Researcher: The target is antibiotic biosynthesis monooxygenase from Paenibacillus: MFIVTRTTIIEAGNSEEVLKRFSEDKPVDGMEGLIDRIVMVNTKSKEHEEVVMIIRWESKEAWKNWEKSDVHIQGHRENRGQQPPAYIISTDVKTYDVHAVKKGKASN

The starting binder is a nanobody: EVQLVESGGGLVQAGGSLRLSCVASGIILSDNILAWYRQPPGNERDWVATITRRDILYADSVKGRFTVSRDNAKNTLYLQMNSLEPEDTATYYCWDQTNKIWGQGTLVTVSS

Modelled complex:
């Protein structure tokens, strides 16, 4: 299992637009080896809100196939030089090699 | 002038089939990243399927029922829609991601 996280920090009161956009079906969702894509929000701060997208892959190889896909590469080329919306304060992408998974009682 | 023109929409009974076409003029589609999107009434445009040189990708809601294909000789993108459900009712758009061009849409209505 290989996990990618995208953390987006947003000016308070603006997370609904980001949540709506991230919750739409996307071509990555059709990729072989994608387990799921989870969109989460934290709005506790009065100054900033946080949207985290967790993408779980069966393997690092499945993720690399997405990274090399024509759709992914073209999407990056299209975004080159574009400014994010002003309410987006920062975006951070991290990757994780999963060391262990402990199944919970609700897991099937 | 570059245009994408969808056709083949119409009224169909649940369980039926339709084939949508998207014909390009002013560009060559052969290696482009092409997609189908749909906009249900009162809703936003949703991704349906994407075709590239190497990959064909489907949304879960249409996998196994819809087939995207490309005929380079006719400069045309197709969407074969089988086992249609009322939830498939939408305006269907083709999208050329390589050139950032939308078609005008074709309406598909699936009656129960």
């Amino acid at each position: 299992m290989f996990i990618v996280t995208r953390t987006t920090i947003i000016e308070a009161g603006n997370s609904e637009e980001v949540l709506k956009r991230f919750s739409e079906d996307k071509p990555v969702d059709g990729m072989e080896g994608l387990i799921d894509r989870i969109v989460m929000v934290n709005t506790k701060s009065k100054e900033h809100e946080e949207v985290v997208m967790i993408i779980r892959w069966e393997s690092k190889e499945a993720w690399k196939n997405w990274e090399k896909s024509d759709v992914h590469i073209q999407g990056h080329r299209e975004n080159r030089g574009q400014q994010p919306p002003a309410y987006i304060i920062s975006t951070d992408v991290k990757t994780y090699d999963v060391h262990a998974v402990k199944k919970g009682k609700a897991s099937n | 002038e570059v245009q994408l023109v969808e056709s083949g929409g119409g009224l169909v009974q649940a369980g039926g089939s339709l084939r949508l076409s998207c014909v390009a003029s002013g560009i060559i589609l052969s290696d482009n990243i092409l997609a189908w999107y749909r906009q249900p009434p009162g809703n936003e445009r949703d991704w349906v399927a994407t075709i590239t040189r190497r990959d064909i990708l489907y949304a879960d809601s249409v996998k196994g029922r819809f087939t995207v294909s490309r005929d380079n000789a006719k400069n045309t993108l197709y969407l074969q829609m089988n086992s249609l459900e009322p939830e498939d009712t939408a305006t269907y758009y083709c999208w050329d991601q390589t050139n950032k061009i939308w078609g005008q849409g074709t309406l598909v209505t699936v009656s129960s």

Modeller: All structures and outcomes here are model predictions, not measurements.

Researcher: Numbering each chain sequentially, the first design makes T52S and R53K in the binder's CDR2. T52 rests against the target's D70, which R53 only grazes. Is complex formation favoured or disfavoured?

Modeller: Favoured, in the prediction, so this becomes the baseline. S52 hydrogen-bonds to D70, and binder K53 and R54 gain backbone hydrogen bonds to it, although binder D55 now brings a like charge close. The smaller serine may let the loop settle around D70, but neither change is tested alone.

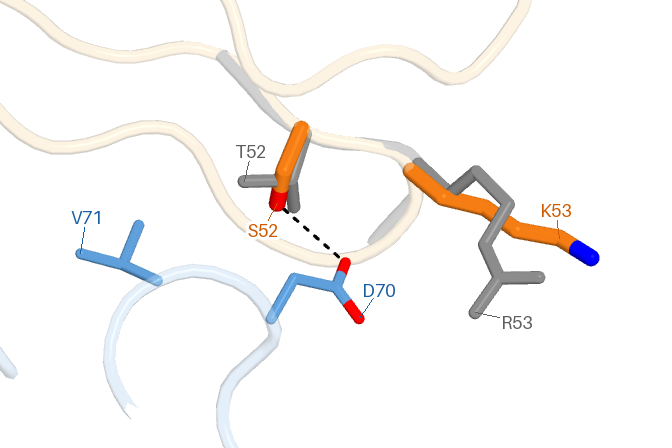
T52S and R53K beside target D70 and V71, with old side chains gray, new ones orange and target residues blue. The close-ups each come from a single predicted structure, whose polar contacts are dashed; the discussion ignores those that don't recur across predictions.

Researcher: I'm deciding whether to order S52Y with D55L, replacing that serine and the nearby aspartate. Does it bind better or worse than the baseline?

Modeller: Far worse, the model predicts, with no reliable pose. Tyrosine may be too bulky beside target D70, outweighing any relief from removing the like charge.

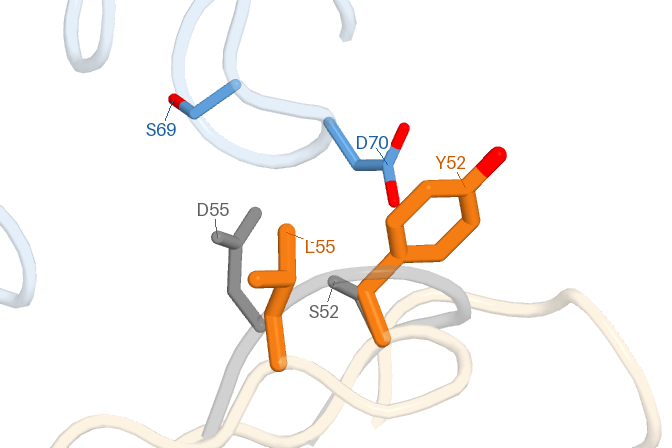
S52Y and D55L overlaid on the baseline pose, near target S69 and D70.

Researcher: In CDR2, K53 has its backbone bond to target D70, and Y58 brushes target G30. Is binding better after K53H and Y58Q, or not?

Modeller: It's predicted to be much worse. The binder cannot be placed confidently, so no new contacts explain why.

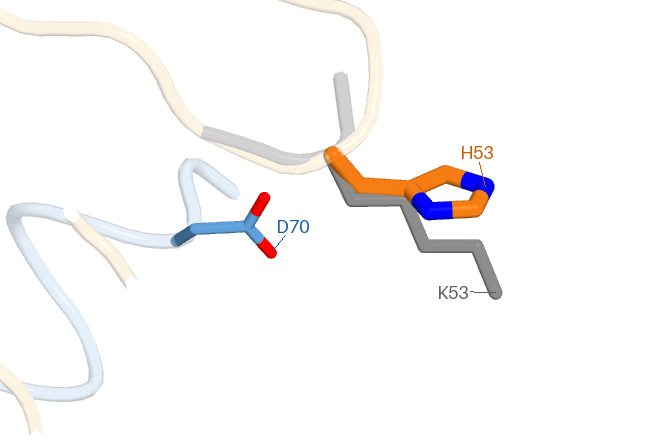
K53H overlaid on the baseline pose, near target D70.

Researcher: CDR2's L57 lies against target P27, G30 and M31, and CDR3's K100 against target E78. Suppose L57F and K100R are introduced. What happens to binding?

Modeller: It is expected to weaken sharply, and no dependable pose emerges. Arginine keeps the charge, so I suspect the phenyl ring fits leucine's patch poorly, though either change could be responsible.

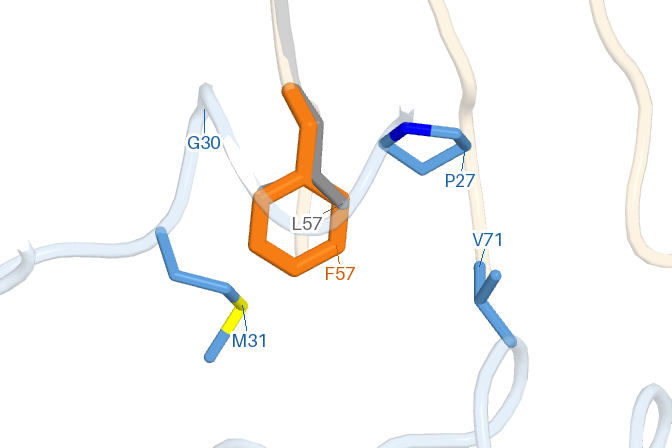
L57F overlaid on the baseline pose, near target P27, G30 and M31.

Researcher: CDR1's I28 has no consistent target contact, and CDR3's T98 just reaches target Q74. In the model, do I28T and T98N tighten or loosen the complex?

Modeller: They tighten the modelled complex, and both join the baseline. T28 still lacks a steady contact and N98 only skims Q74, so their contacts don't explain the gain.

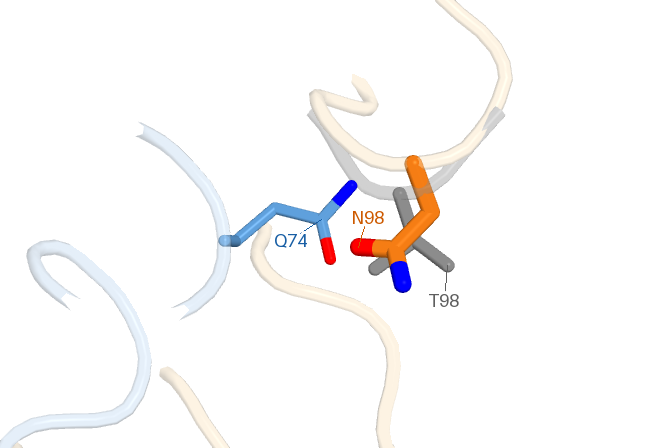
T98N beside target Q74.

Researcher: Binder K53 bonds to target D70, and binder L57 now contacts target P27 and M31. Do K53L and L57S strengthen the binder's hold?

Modeller: No, predicted binding gets far weaker, with no trustworthy placement. Small, polar serine probably cannot cover the proline and methionine as leucine does.

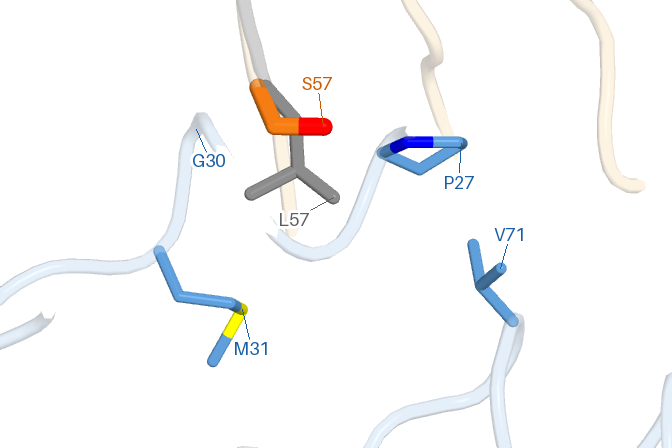
L57S overlaid on the baseline pose, near target P27, G30 and M31.

Researcher: Binder R54 meets target D70 through packing, a salt bridge and a backbone hydrogen bond, and also bonds to target K68's backbone. Binder K53 bonds to D70 too, while N98 skims target Q74. Do K53R, R54G and N98S favour or disfavour complex formation?

Modeller: They strongly disfavour it in the model, leaving the pose uncertain. Glycine cannot form the salt bridge and may make the loop floppier, so R54G is the likeliest cause.

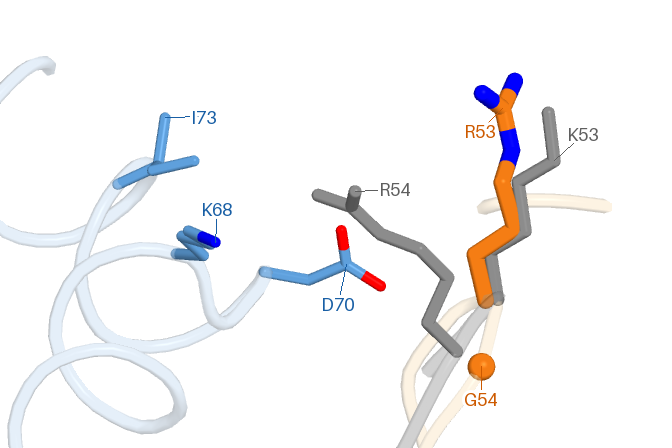
R54G and K53R overlaid on the baseline pose, near target K68, D70 and I73.

Researcher: I'm considering ordering S52T, D55E and Q97F together. Binder S52 hydrogen-bonds to target D70, binder D55 now bonds to D70's backbone, and CDR3's Q97 leans on target Q74. Better or worse than the baseline?

Modeller: Worse; predicted binding drops. T52 and E55 keep those bonds and E55 touches target S69, but binder K53 loses its bond to D70, and F97 only grazes target Q74 and E78. The larger residues may fit less closely in both loops.

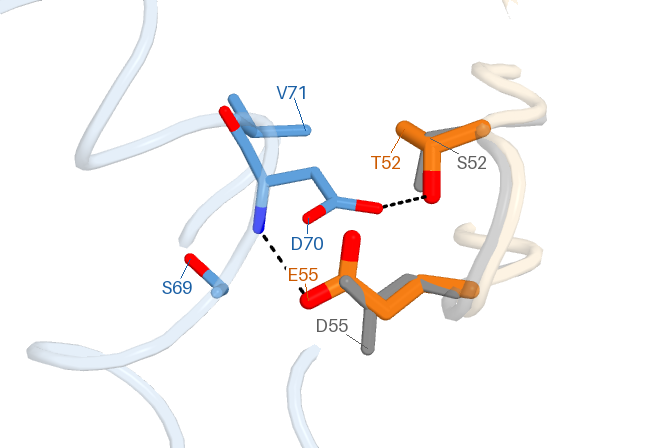
D55E and S52T beside target S69, D70 and V71.

Researcher: K53N and R54Y replace two binder residues bonded to target D70. Is binding better, or not?

Modeller: Not better. It's computed to be far worse, without a convincing pose. Tyrosine cannot supply arginine's positive charge opposite D70, which plausibly contributes.

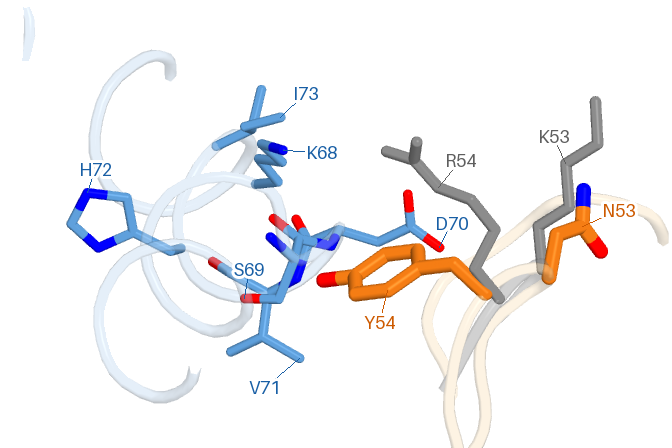
R54Y and K53N overlaid on the baseline pose, near target K68 through I73.

Researcher: CDR2's T50 lightly touches target P27 and V71, while L57 covers target P27 and M31. Suppose the binder takes T50I and L57F. What happens?

Modeller: Predicted binding weakens greatly, and the placement is unreliable. Enlarging two residues that face P27 may crowd that patch.

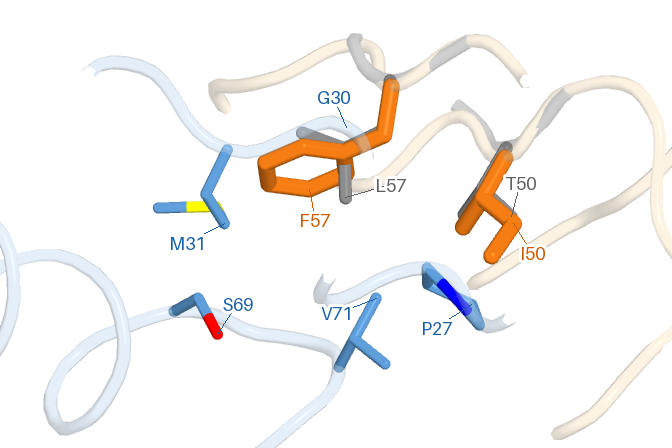
L57F and T50I overlaid on the baseline pose, near target P27, M31 and V71.

Researcher: L57T changes that same leucine, and N98G removes the side chain skimming target Q74. Does the modelled complex tighten or loosen?

Modeller: It loosens severely, with no credible predicted pose. Threonine may be too short and polar to replace leucine, and glycine could add unhelpful flexibility to CDR3.

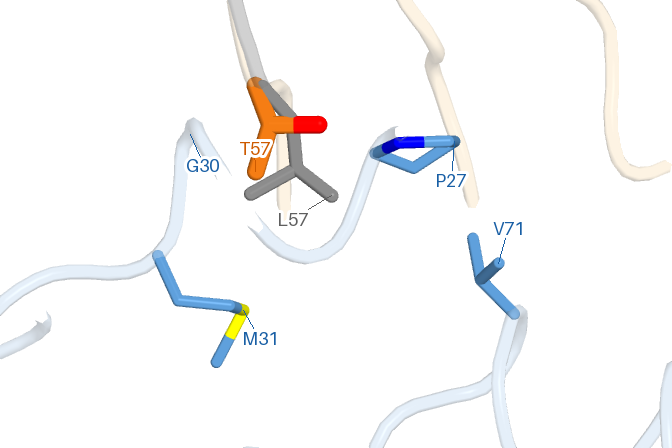
L57T overlaid on the baseline pose, near target P27, G30 and M31.

Researcher: R54E and L57W alter the arginine paired with target D70 and the leucine on target P27 and M31. Do they strengthen the hold?

Modeller: No, computed binding is far weaker, and the binder has no clear placement. Glutamate probably repels D70, while tryptophan may overfill leucine's space.

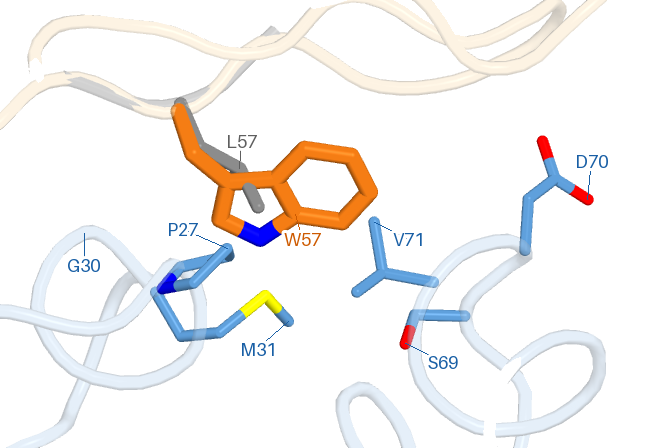
L57W overlaid on the baseline pose, near target P27, M31 and D70.

Researcher: Binder T50 brushes target P27 and V71, D55 bonds to target D70's backbone, and L57 covers target P27 and M31. Is complex formation favoured by T50V, D55I and L57Y, or disfavoured?

Modeller: Heavily disfavoured in the prediction, with the pose unresolved. Losing a polar side chain at 55 and adding a ring at 57 could both matter.

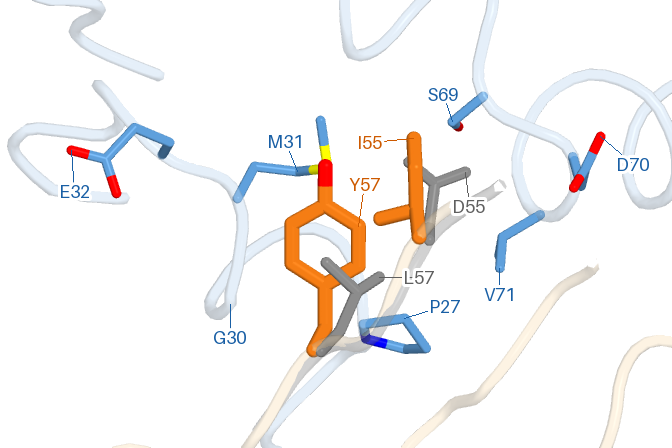
L57Y and D55I overlaid on the baseline pose, near target P27, M31, S69 and D70.

Researcher: Another candidate to order has D55F and K100Q, replacing the aspartate bonded to target D70 and the lysine against target E78. Does it bind better or worse?

Modeller: Far worse, by prediction, and in a different pose. F55 sits on target P27, and Q100 just reaches target G30. The two charged residues may help set the baseline's orientation.

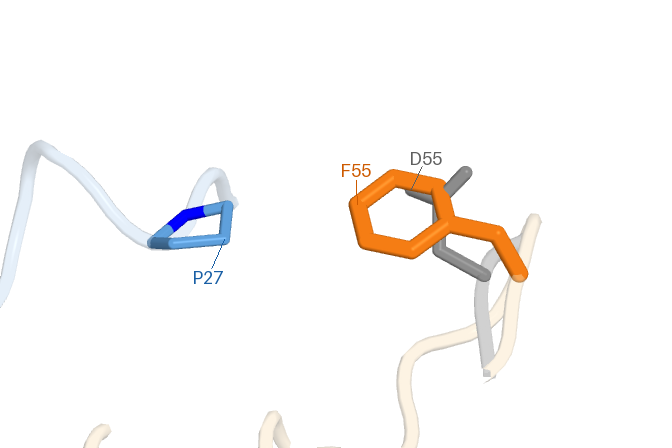
D55F near target P27, with the baseline binder overlaid on the variant's pose.

Researcher: T50L replaces the threonine brushing target P27 and V71, and L57I the leucine on target P27 and M31. Is binding better, or not?

Modeller: It's predicted to be much worse. Yet L50 packs against P27 and V71, and I57 against target P27, G30 and M31. These contacts don't explain the loss: fuller hydrophobic contact need not mean a better fit.

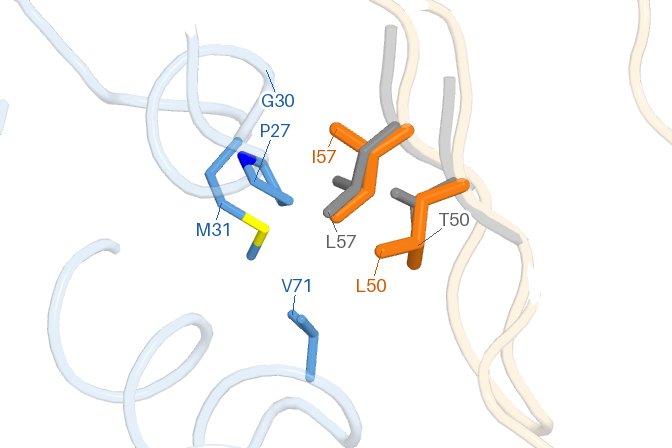
L57I and T50L beside target P27, G30, M31 and V71.

Researcher: Suppose that threonine changes through T50V, and Q97L replaces the glutamine leaning on target Q74. What happens to binding?

Modeller: It is expected to weaken greatly. V50 rests on target P27 and L97 still meets Q74, so the cause is unclear. Valine resembles threonine in size, which hints that the hydroxyl matters, but Q97L could equally be responsible.

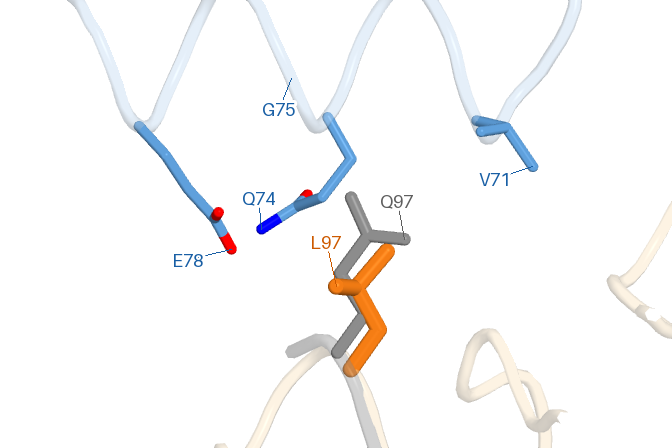
Q97L beside target V71, Q74, G75 and E78.

Researcher: T50F and D55K change the light contact with target P27 and V71 and the aspartate beside target D70. In the model, does the complex tighten or loosen?

Modeller: The modelled complex loosens drastically, with no reliable arrangement. Lysine looks complementary to D70, but crowding by phenylalanine or loss of aspartate's hydrogen bond may outweigh that.

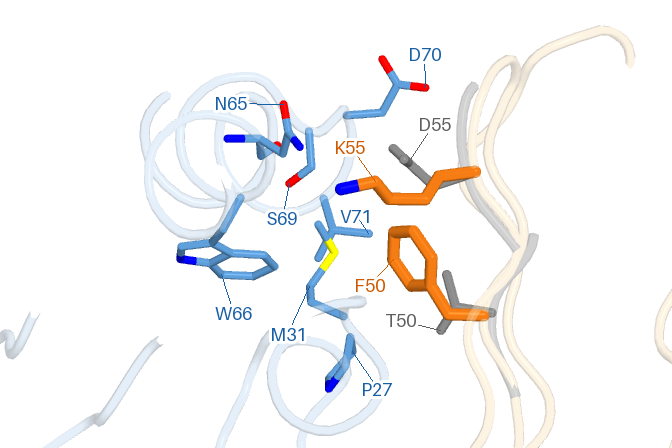
D55K and T50F overlaid on the baseline pose, near target P27, S69, D70 and V71.

Researcher: CDR1's I33 nestles against target D70, V71 and Q74, and binder S52 bonds to D70. Do I33V and S52T strengthen the hold?

Modeller: No, predicted binding gets much weaker. Both positions keep their partners, and binder N98 gains contact with Q74. However, binder R54 stops packing against D70, and binder D55 loses its bond to D70's backbone. Even these conservative changes may shift CDR2.

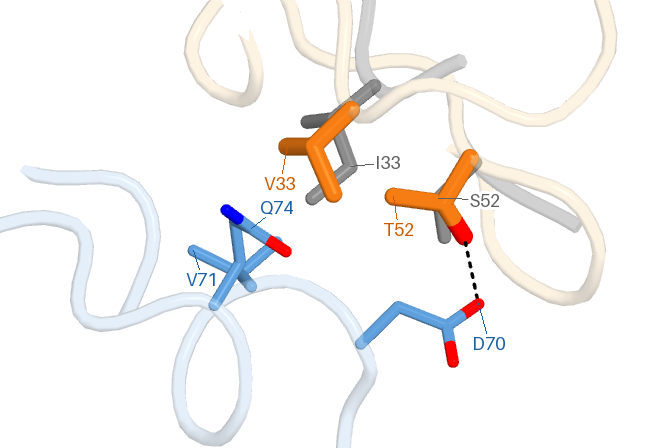
I33V and S52T beside target D70, V71 and Q74.

Researcher: Binder Q97 leans on target Q74, while CDR1's L34 and CDR3's N99 have no lasting target contact. Do L34M, Q97M and N99T favour or disfavour complex formation?

Modeller: They favour it in the prediction, and all three join the baseline. M97 reaches target V71 as well as Q74, while M34 and T99 still make no steady contact. Binder K100 loses its packing against target E78. Flexible, nonpolar methionine may suit the helix surface around V71, though the accompanying changes could contribute indirectly.

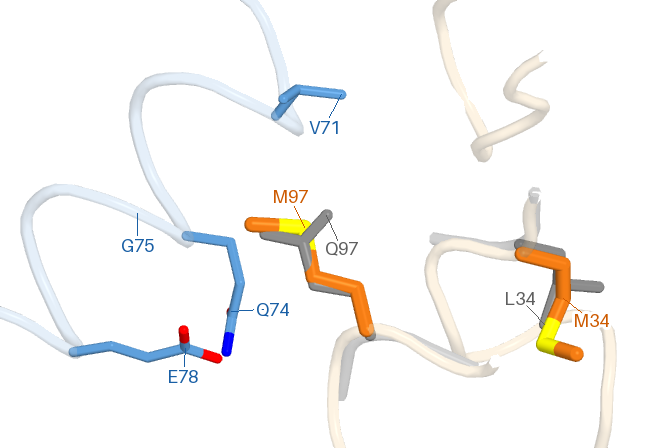
Q97M and L34M with target V71, Q74, G75 and E78.

Researcher: Which design is best overall?

Modeller: The one carrying I28T, L34M, T52S, R53K, Q97M, T98N and N99T. It is predicted to bind far better than the start, with a confidently modelled interface: EVQLVESGGGLVQAGGSLRLSCVASGITLSDNIMAWYRQPPGNERDWVATISKRDILYADSVKGRFTVSRDNAKNTLYLQMNSLEPEDTATYYCWDMNTKIWGQGTLVTVSS

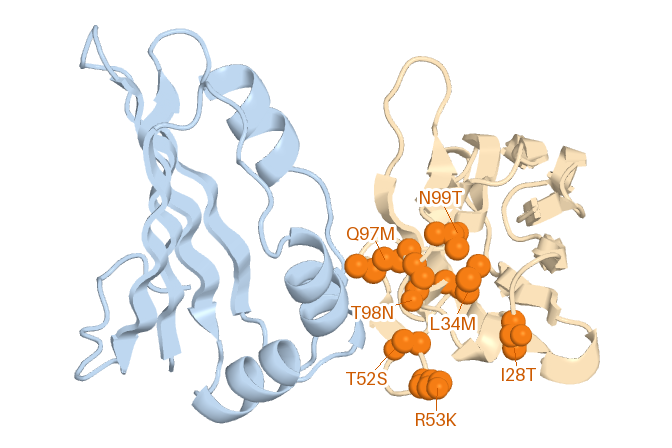
The whole final complex, with the target pale blue, the binder pale orange and side chains that differ from the start as orange spheres.

Researcher: What does this target want from a binder?

Modeller: The predictions favour a polar CDR2 gathered around target D70. That means a small hydrogen-bonding serine at 52, a backbone bond at K53, and arginine at 54 for the salt bridge and the bond to target K68's backbone. Aspartate stays at 55 despite its charge, bonding to D70's backbone and touching target S69.

They also favour nonpolar side chains of moderate size: binder L57 on target P27 and M31, binder I33 on target D70, V71 and Q74, and binder M97 on V71 and Q74. Binder K100 ends with a salt bridge to target E78. In the framework, W47 covers target D25, K26 and P27, and E44 pairs with target K20, though neither binder position is varied.

Every design combines changes, so individual blame remains an inference. Still, the predictions argue against enlarging S52, removing R54's positive charge, replacing D55, making T50 hydrophobic, or exchanging L57 for an aromatic residue, a small polar one or even isoleucine.